# A nanobody against a DUF1801 protein from Devosia

The target, a DUF1801 domain-containing protein from Devosia sp.: MLNSSARNERFHSDEVAQNYAAWPDEIRHGALELRRLIFAVCGATEGAGKLVETLKWNVPAYLTEKPKSGTTLRVEAQPGAGTYGLFVPCQTSLIEQCRDLYADIFRYEKNRGLIFAPNETLPEPELRHFIAMALTYHLKSRAKQATVV

The starting nanobody: QVQLVESGGGLVQPGGSLRLSCAASGFTLTKYRLGWFRQDPGKEREFVAALIPYLGITAYADSVKGRFTISRDNAKNTLYLQMNNPKPEDTAVYYCARQRPYAYDWPPESFAYWGQGTQVTVSS

Predicted starting complex, target first:
């Protein structure tokens, strides 16, 4: 099976790839869409550092370097609950800001994450904006709007 | 209480223009996905245009692209549909609507709050 296309970034390590591969199909497909969005938004966001894909606490994690422009994004699955999500450190203001902007468009987990059900179309424009905010969290001129094509 | 009230419908000639308004109350419209739909008698509601919260990003049905423009005035908490170059096929009752929680696509079933509608008639 061909795992890459013009829009898909190759995995930065086999360990990350194995993490996604271990999830049930319906969860994995949504989680991989989150991954594609993280890379796409980083490439489209002026001032964002270079993405580093790694594992943090056994889950895929996305950091920015040179510069360290943003905070860490994590992609996590809860297969027993049938959900997956996009997570940020709970001490950031990102989830609070997202609630203020988007109300109940997203399902939230406390102050740490956005939760999705499998087989739902993601709210891509709002999600791209949230990812841009996370990837520029430490810049003085934070992203106000992600470019959507 | 959430309310949506459409206005501005009426008779328009082909090639003319008409602007529909949707006054929102009970919520801040910039935080929600909002849309315009239309309906002929005896048919299902058809998607026309949508506006994505905060960013102001728009989506349109292919049949209206380039002719209709969705917009909003945040100070008036009002959504608009500018209808340029209308055609007889655009004759319908037009509704504005707000999407229900956690819905992410555009079918009418994903919208929970609807206005009462305003008639647009495009004469020949």
């Amino acid at each position: 099976m061909l795992n890459s296309s013009a829009r898909n970034e190759r995995f930065h390590s086999d360990e990350v790839a194995q993490n996604y591969a271990a999830w049930p199909d319906e969860i994995r497909h949504g989680a991989l869409e989150l991954r594609r969005l993280i890379f796409a938004v980083c490439g489209a966001t002026e001032g964002a550092g270079k993405l580093v894909e790694t594992l943090k606490w056994n889950v895929p994690a996305y950091l920015t370097e040179k510069p360290k422009s943003g905070t860490t994004l994590r992609v996590e699955a809860q297969p027993g609950a049938g959900t997956y999500g996009l997570f940020v450190p709970c001490q950031t203001s990102l989830i609070e800001q997202c609630r203020d902007l988007y109300a109940d468009i997203f399902r939230y987990e406390k102050n740490r994450g956005l939760i999705f059900a499998p087989n739902e179309t993601l709210p891509e424009p709002e999600l791209r904006h949230f990812i841009a905010m996370a990837l520029t969290y430490h810049l003085k001129s934070r992203a106000k709007q992600a470019t959507v094509v | 209480q959430v309310q949506l009230v459409e206005s501005g419908g009426g008779l328009v000639q082909p090639g003319g223009s008409l602007r529909l308004s949707c006054a929102a109350s009970g919520f801040t419209l910039t935080k929600y996905r909002l849309g315009w739909f239309r309906q002929d008698p005896g048919k299902e509601r058809e998607f026309v245009a949508a506006l994505i919260p905060y960013l102001g990003i728009t989506a349109y049905a292919d049949s209206v692209k380039g002719r209709f423009t969705i917009s909003r005035d945040n100070a008036k908490n009002t959504l608009y549909l500018q209808m340029n170059n209308p055609k007889p096929e655009d004759t319908a009752v037009y509704y504005c609507a707000r999407q229900r929680p956690y819905a992410y696509d555009w079918p009418p079933e994903s919208f929970a709050y609807w206005g009462q509608g305003t008639q647009v008639t495009v004469s020949s």

The site spans a helical patch around target D100, L101 and Y102, an extended stretch from A103 to R107, and a loop from E120 to P123 that leads into a helix bearing P125, E126 and H129. Acidic side chains lie among the hydrophobic ones, and all three nanobody CDRs make contact. Numbering runs sequentially along each chain, without an antibody scheme.

Structures and binding changes alike come from a prediction model, not from experiments. Each mutant is compared with the reference, the best design up to that point.

## CDR3 and CDR1 along target D100 to R107

The first mutant combines Y102F and P107G in CDR3, and the modelled interaction gets stronger. Binder Y102 lay against target D104, F106 and R107, with a backbone hydrogen bond to D104. Phenylalanine loses that bond but keeps the packing and adds target I105. Binder position 107 makes no lasting contact as either residue. Elsewhere, binder K31 picks up target A103 and binder P53 loses target E126. Either edit could be responsible, and both enter the reference.

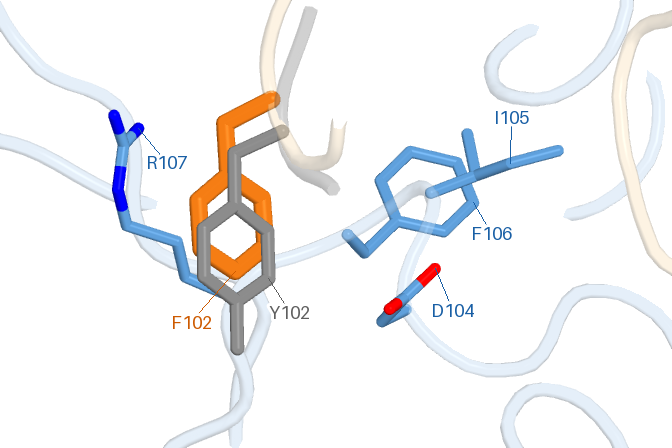
Binder Y102F beside target D104, I105, F106 and R107, with the old side chain gray, the new one orange and target residues blue. In every panel, a dashed line is a polar contact in that particular model; the text goes by what most predictions agree on, which may be fewer bonds.

K31H in CDR1 with P101R in CDR3 is expected to reduce affinity. Binder K31 formed a salt bridge with target D100 and a hydrogen bond to its backbone, whereas the shorter, mostly neutral histidine only touches target A103. Arginine keeps the proline's contact with target D104 and adds a salt bridge. That gain may fail to offset the loss at D100, or the proline itself may matter.

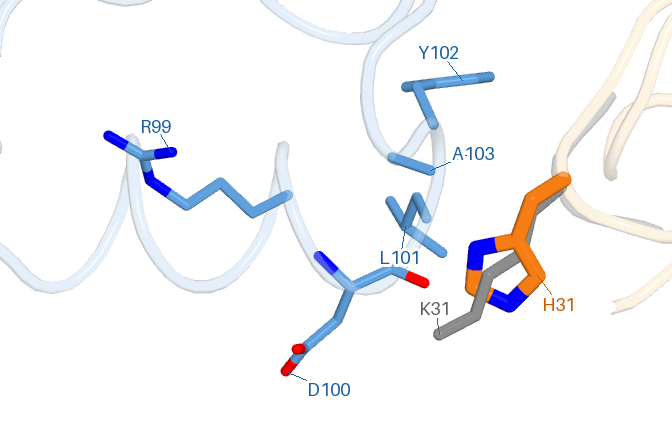
Binder K31H near target R99 to A103.

Pairing P101R with G107P gives a mutant that scores far below the reference. The model cannot place it reliably, so the fate of the contact with target D104 is unknown. Each edit has appeared in a design that docked, which suggests that the combination disturbs CDR3.

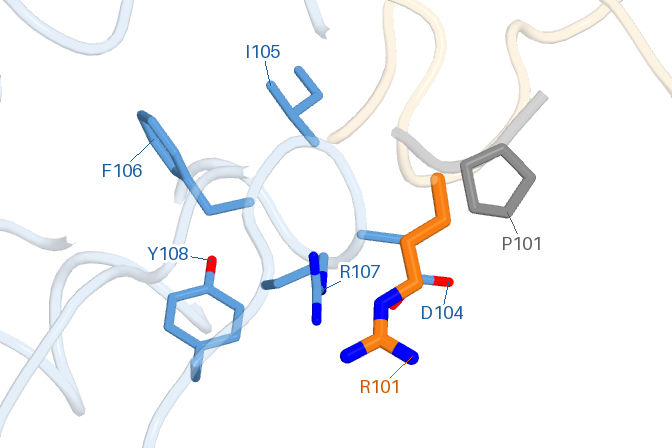
Binder P101R alongside target D104 to Y108.

With T30Y alone in CDR1, the modelled interaction gets much weaker, and no dependable complex emerges. The threonine only grazed target L101, so the contacts do not explain this. A large ring might disturb the loop next to binder K31.

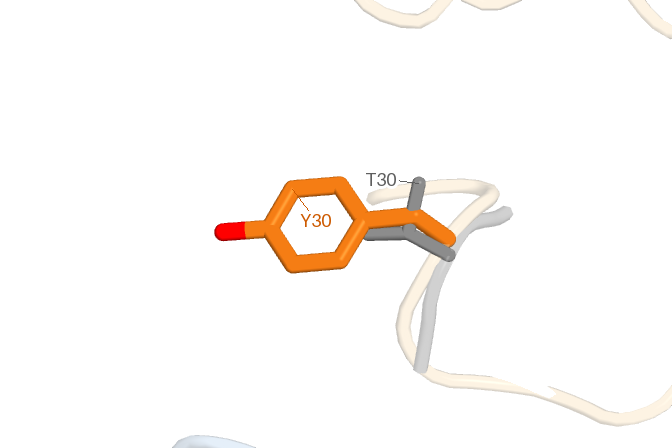
Binder T30Y, with no target residue close enough to be drawn.

## Around the target helix at P125 and E126

I52D and L55Q in CDR2, together with F102R in CDR3, are expected to reduce affinity sharply. Binder I52 and L55 covered target P125 and E126, with L55 also reaching H129, while binder F102 lay along target D104 to R107. All become polar or charged, and the docking turns uncertain. Lost hydrophobic packing is a plausible cause, as is bringing like charges near target E126 and R107.

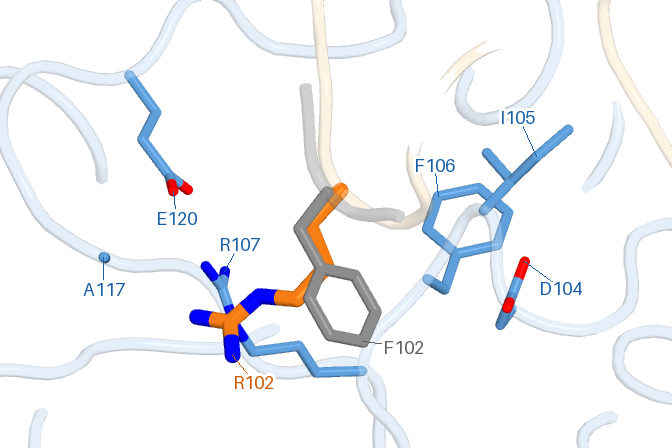
Binder F102R overlaid on the reference pose, near target D104 to R107, A117 and E120.

I52F by itself scores above the reference and is carried forward. Isoleucine touched target P125 and E126, but phenylalanine rests on P125 alone. Binder P53 regains target E126, and binder L55 leaves P125. Aromatic faces stack well on proline rings, so a better fit there probably accounts for the gain.

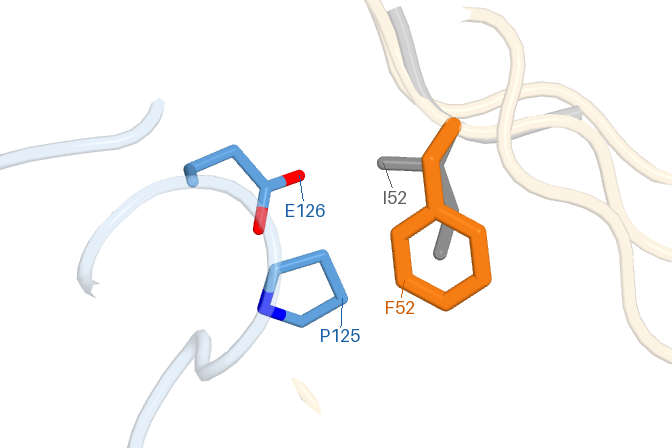
Binder I52F beside target P125 and E126.

Enlarging that ring with F52W makes the modelled interaction weaker. Tryptophan still meets target P125 and even adds a hydrogen bond to target E126. The contacts offer no clear reason, though the bulkier indole may fit less comfortably.

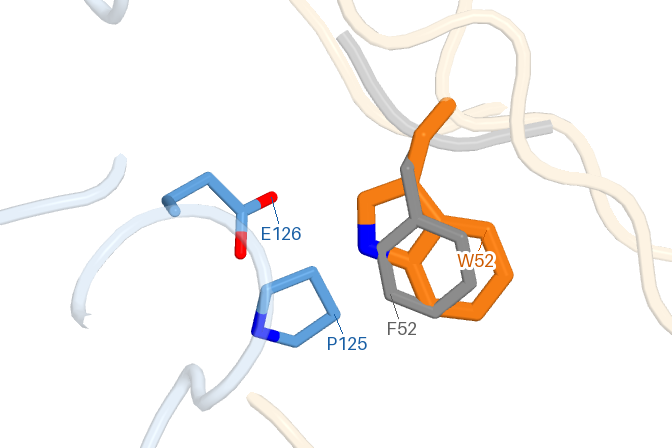
Binder F52W next to target P125 and E126.

The mutant carrying F52M and P101V falls far below the reference, and its placement is unreliable. Methionine replaces the ring on target P125 with a flexible chain, while valine removes the backbone restraint of the proline against target D104. Either could be costly.

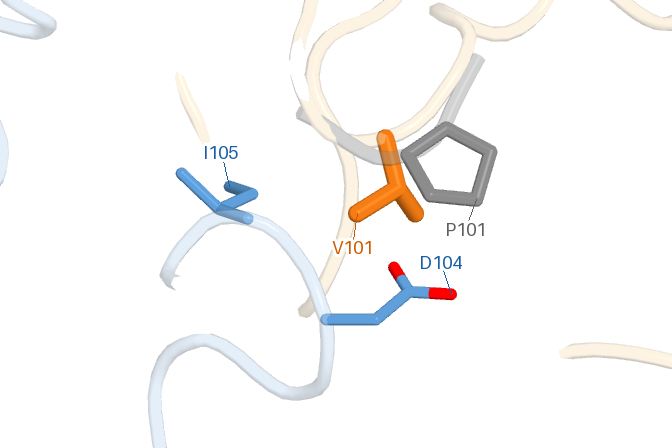
Binder P101V overlaid on the reference pose, near target D104 and I105.

R33K in CDR1 is expected to reduce affinity greatly. Binder R33 lay against target P123 and formed a salt bridge with target E126, and with lysine the model finds no convincing arrangement. Since the charge is unchanged, arginine's longer reach and flat, hydrogen-bonding guanidinium seem to be what counts.

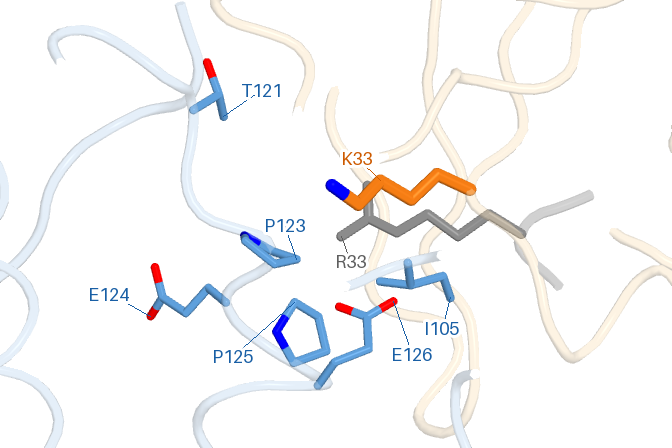
Binder R33K near target I105 and T121 to E126.

## The loops around target Y102 and I105

With P101R and F102G in CDR3, the modelled interaction gets far weaker and the binding mode is unresolved. Glycine removes the ring that covered target D104, F106 and R107, and arginine replaces the neighbouring proline. This probably both strips packing and loosens the loop.

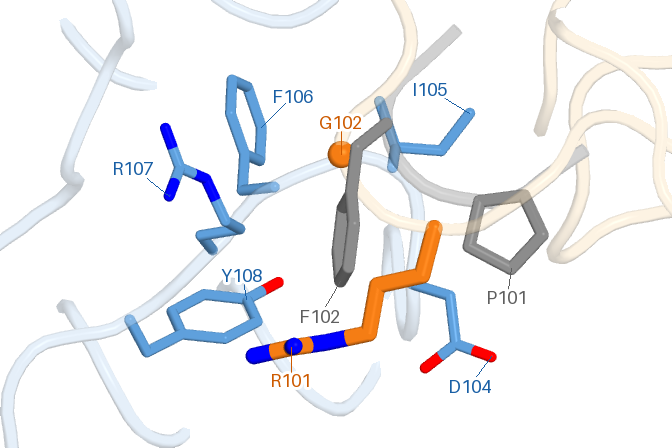
Binder F102G and P101R along target D104 to Y108.

K31R in CDR1 plus P53V in CDR2 scores well below the reference, with no trustworthy complex. Arginine keeps the charge but may not reproduce lysine's geometry at target D100. Valine replaces a proline nestled among target Y102, I105 and E126. The effects cannot be separated.

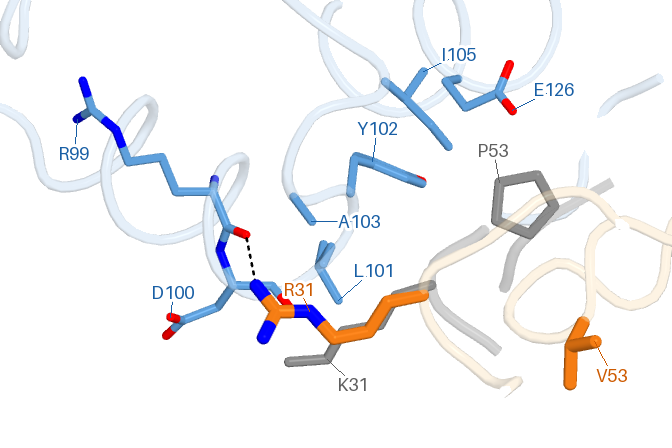
Binder K31R and P53V near target R99 to A103, I105 and E126.

P53G on its own is expected to reduce affinity. Glycine holds none of the proline's contacts with target Y102, I105 and E126, although binder L55 returns to target P125. The proline likely serves both to fill this spot and to stiffen CDR2.

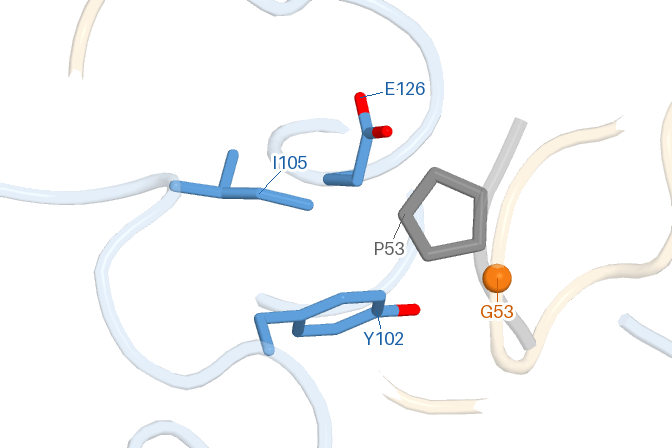
Binder P53G facing target Y102, I105 and E126.

Changing CDR3 with Q99T, F102Y and Y104N makes the modelled interaction stronger. Binder position 99 has no persistent target contact before or after. The restored binder Y102 keeps the ring's packing and recovers the backbone hydrogen bond to target D104.

Binder Y104 bonded to the backbone of target I105 and touched I105, E120, T121 and P123. The smaller asparagine bonds to the backbone of T121 instead and touches T121 and P123. Binder R33 now reaches target I105, perhaps using the vacated space. No edit can be credited alone, and all three join the reference.

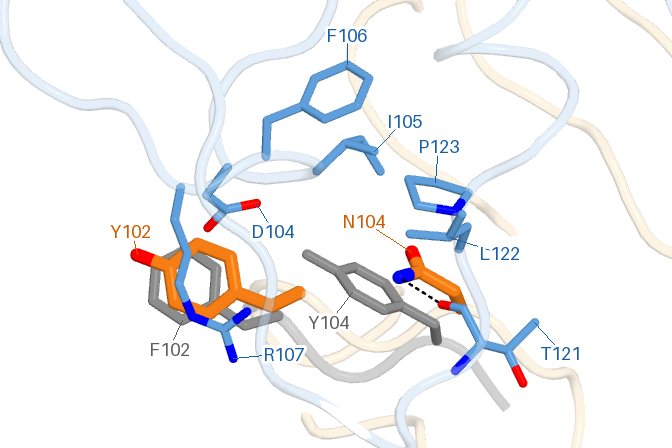
Binder Y104N and F102Y with target D104 to R107 and T121 to P123.

The CDR2 pair P53A and L55I scores below this reference. Alanine keeps target Y102 but loses I105 and E126, and binder R33 also slips off target I105. Isoleucine retains the leucine's contact with target H129 and adds P125. The result resembles P53G and suggests lost proline packing, though L55I may contribute.

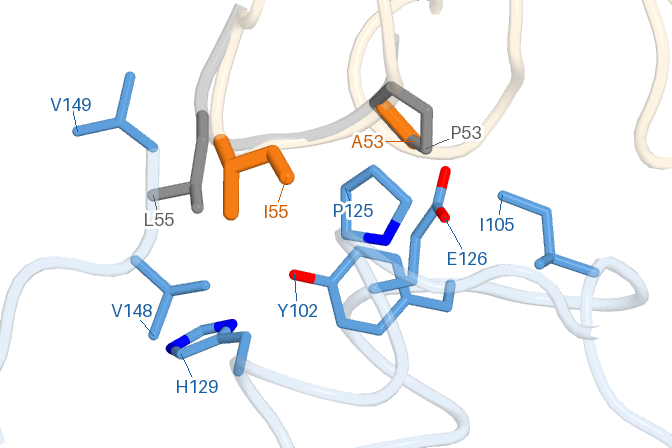
Binder L55I and P53A near target Y102, I105, P125, E126, H129, V148 and V149.

## The borders of the site

N104D in CDR3 is expected to reduce affinity severely, and the model no longer settles on a pose. Aspartate has nearly the shape of asparagine but cannot donate a side-chain hydrogen bond, which may be what the backbone of target T121 needs. It also brings negative charge near target E120. Both tyrosine and asparagine are neutral and can donate.

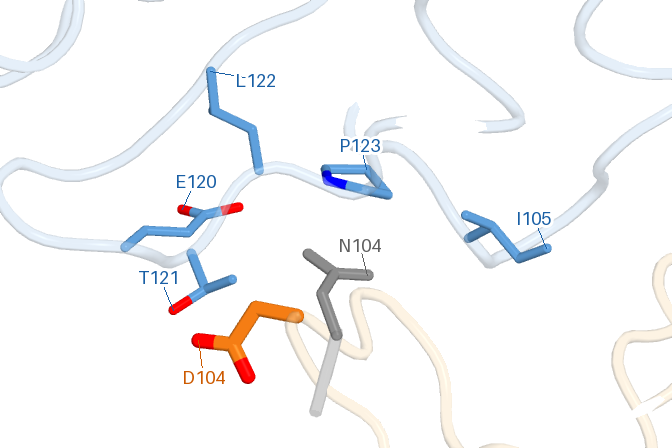
Binder N104D near target I105 and E120 to P123.

With R98E at the base of CDR3, the modelled interaction gets much weaker and the docking is doubtful. Binder R98 only brushed target D104, so lost contact explains little. The charge reversal may repel this acidic surface or undermine the loop's own support.

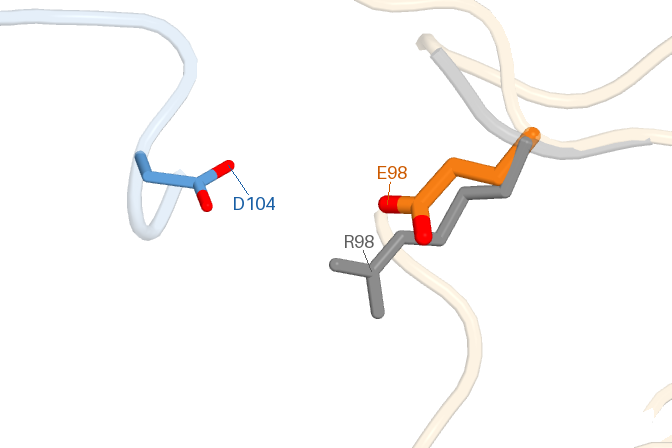
Binder R98E overlaid on the reference pose, near target D104.

Y54K in CDR2 with P101I in CDR3 scores far below the reference and cannot be positioned with confidence. Binder Y54 spread its ring across target L101, Y102 and H129, a surface that a slender, charged lysine probably covers poorly. The proline at target D104 is replaced as well, so the cause stays ambiguous.

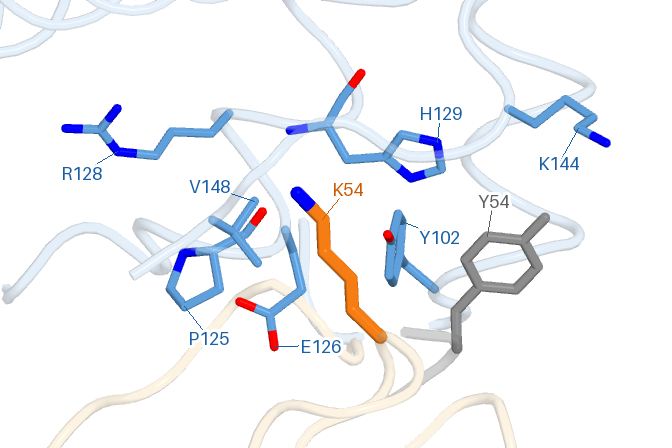
Binder Y54K overlaid on the reference pose, near target Y102, P125, E126, R128, H129, K144 and V148.

## The interface as a whole

The best design is the mutant that introduced Q99T, F102Y and Y104N: QVQLVESGGGLVQPGGSLRLSCAASGFTLTKYRLGWFRQDPGKEREFVAALFPYLGITAYADSVKGRFTISRDNAKNTLYLQMNNPKPEDTAVYYCARTRPYANDWGPESFAYWGQGTQVTVSS

It differs from the start by I52F, Q99T, Y104N and P107G, with binder position 102 back to tyrosine. It scores far above the starting nanobody, and its interface is predicted with confidence.

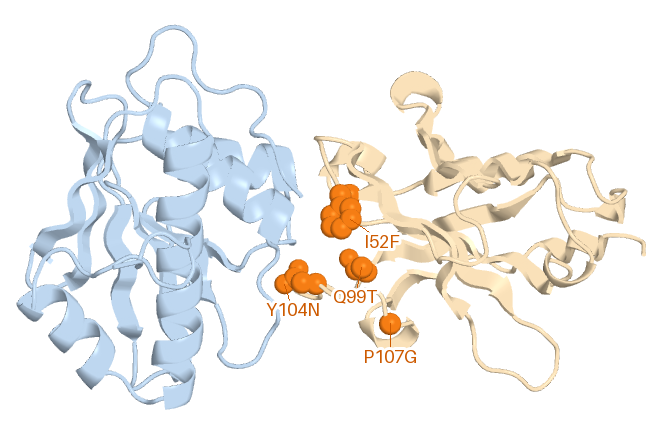
The final complex, with the target pale blue, the binder pale orange and side chains that differ from the start as orange spheres.

The predictions favor positive charges in CDR1 opposite the target's acids: arginine specifically at binder 33 for target E126, and probably lysine at 31 for target D100. In CDR2 they favor phenylalanine at 52 on target P125 and proline at 53 among target Y102, I105 and E126. Binder Y54 and L55 complete the cover toward target H129, though neither was changed alone.

In CDR3 they favor an aromatic ring at binder 102 along target D104 to R107, and a neutral hydrogen-bond donor at 104, with asparagine meeting the backbone of target T121. Binder P101 looks worth keeping, since every mutant lacking it scores lower, although each carries another edit. Binder T99 and G107 belong to the best design, but their separate value is unknown.

The predictions argue against acidic side chains at binder 98 or 104, tyrosine at 30, tryptophan at 52, shrinking the proline at 53, and exchanging hydrophobic contact residues for charged ones. An added hydrogen bond or salt bridge does not by itself promise higher predicted affinity on this surface.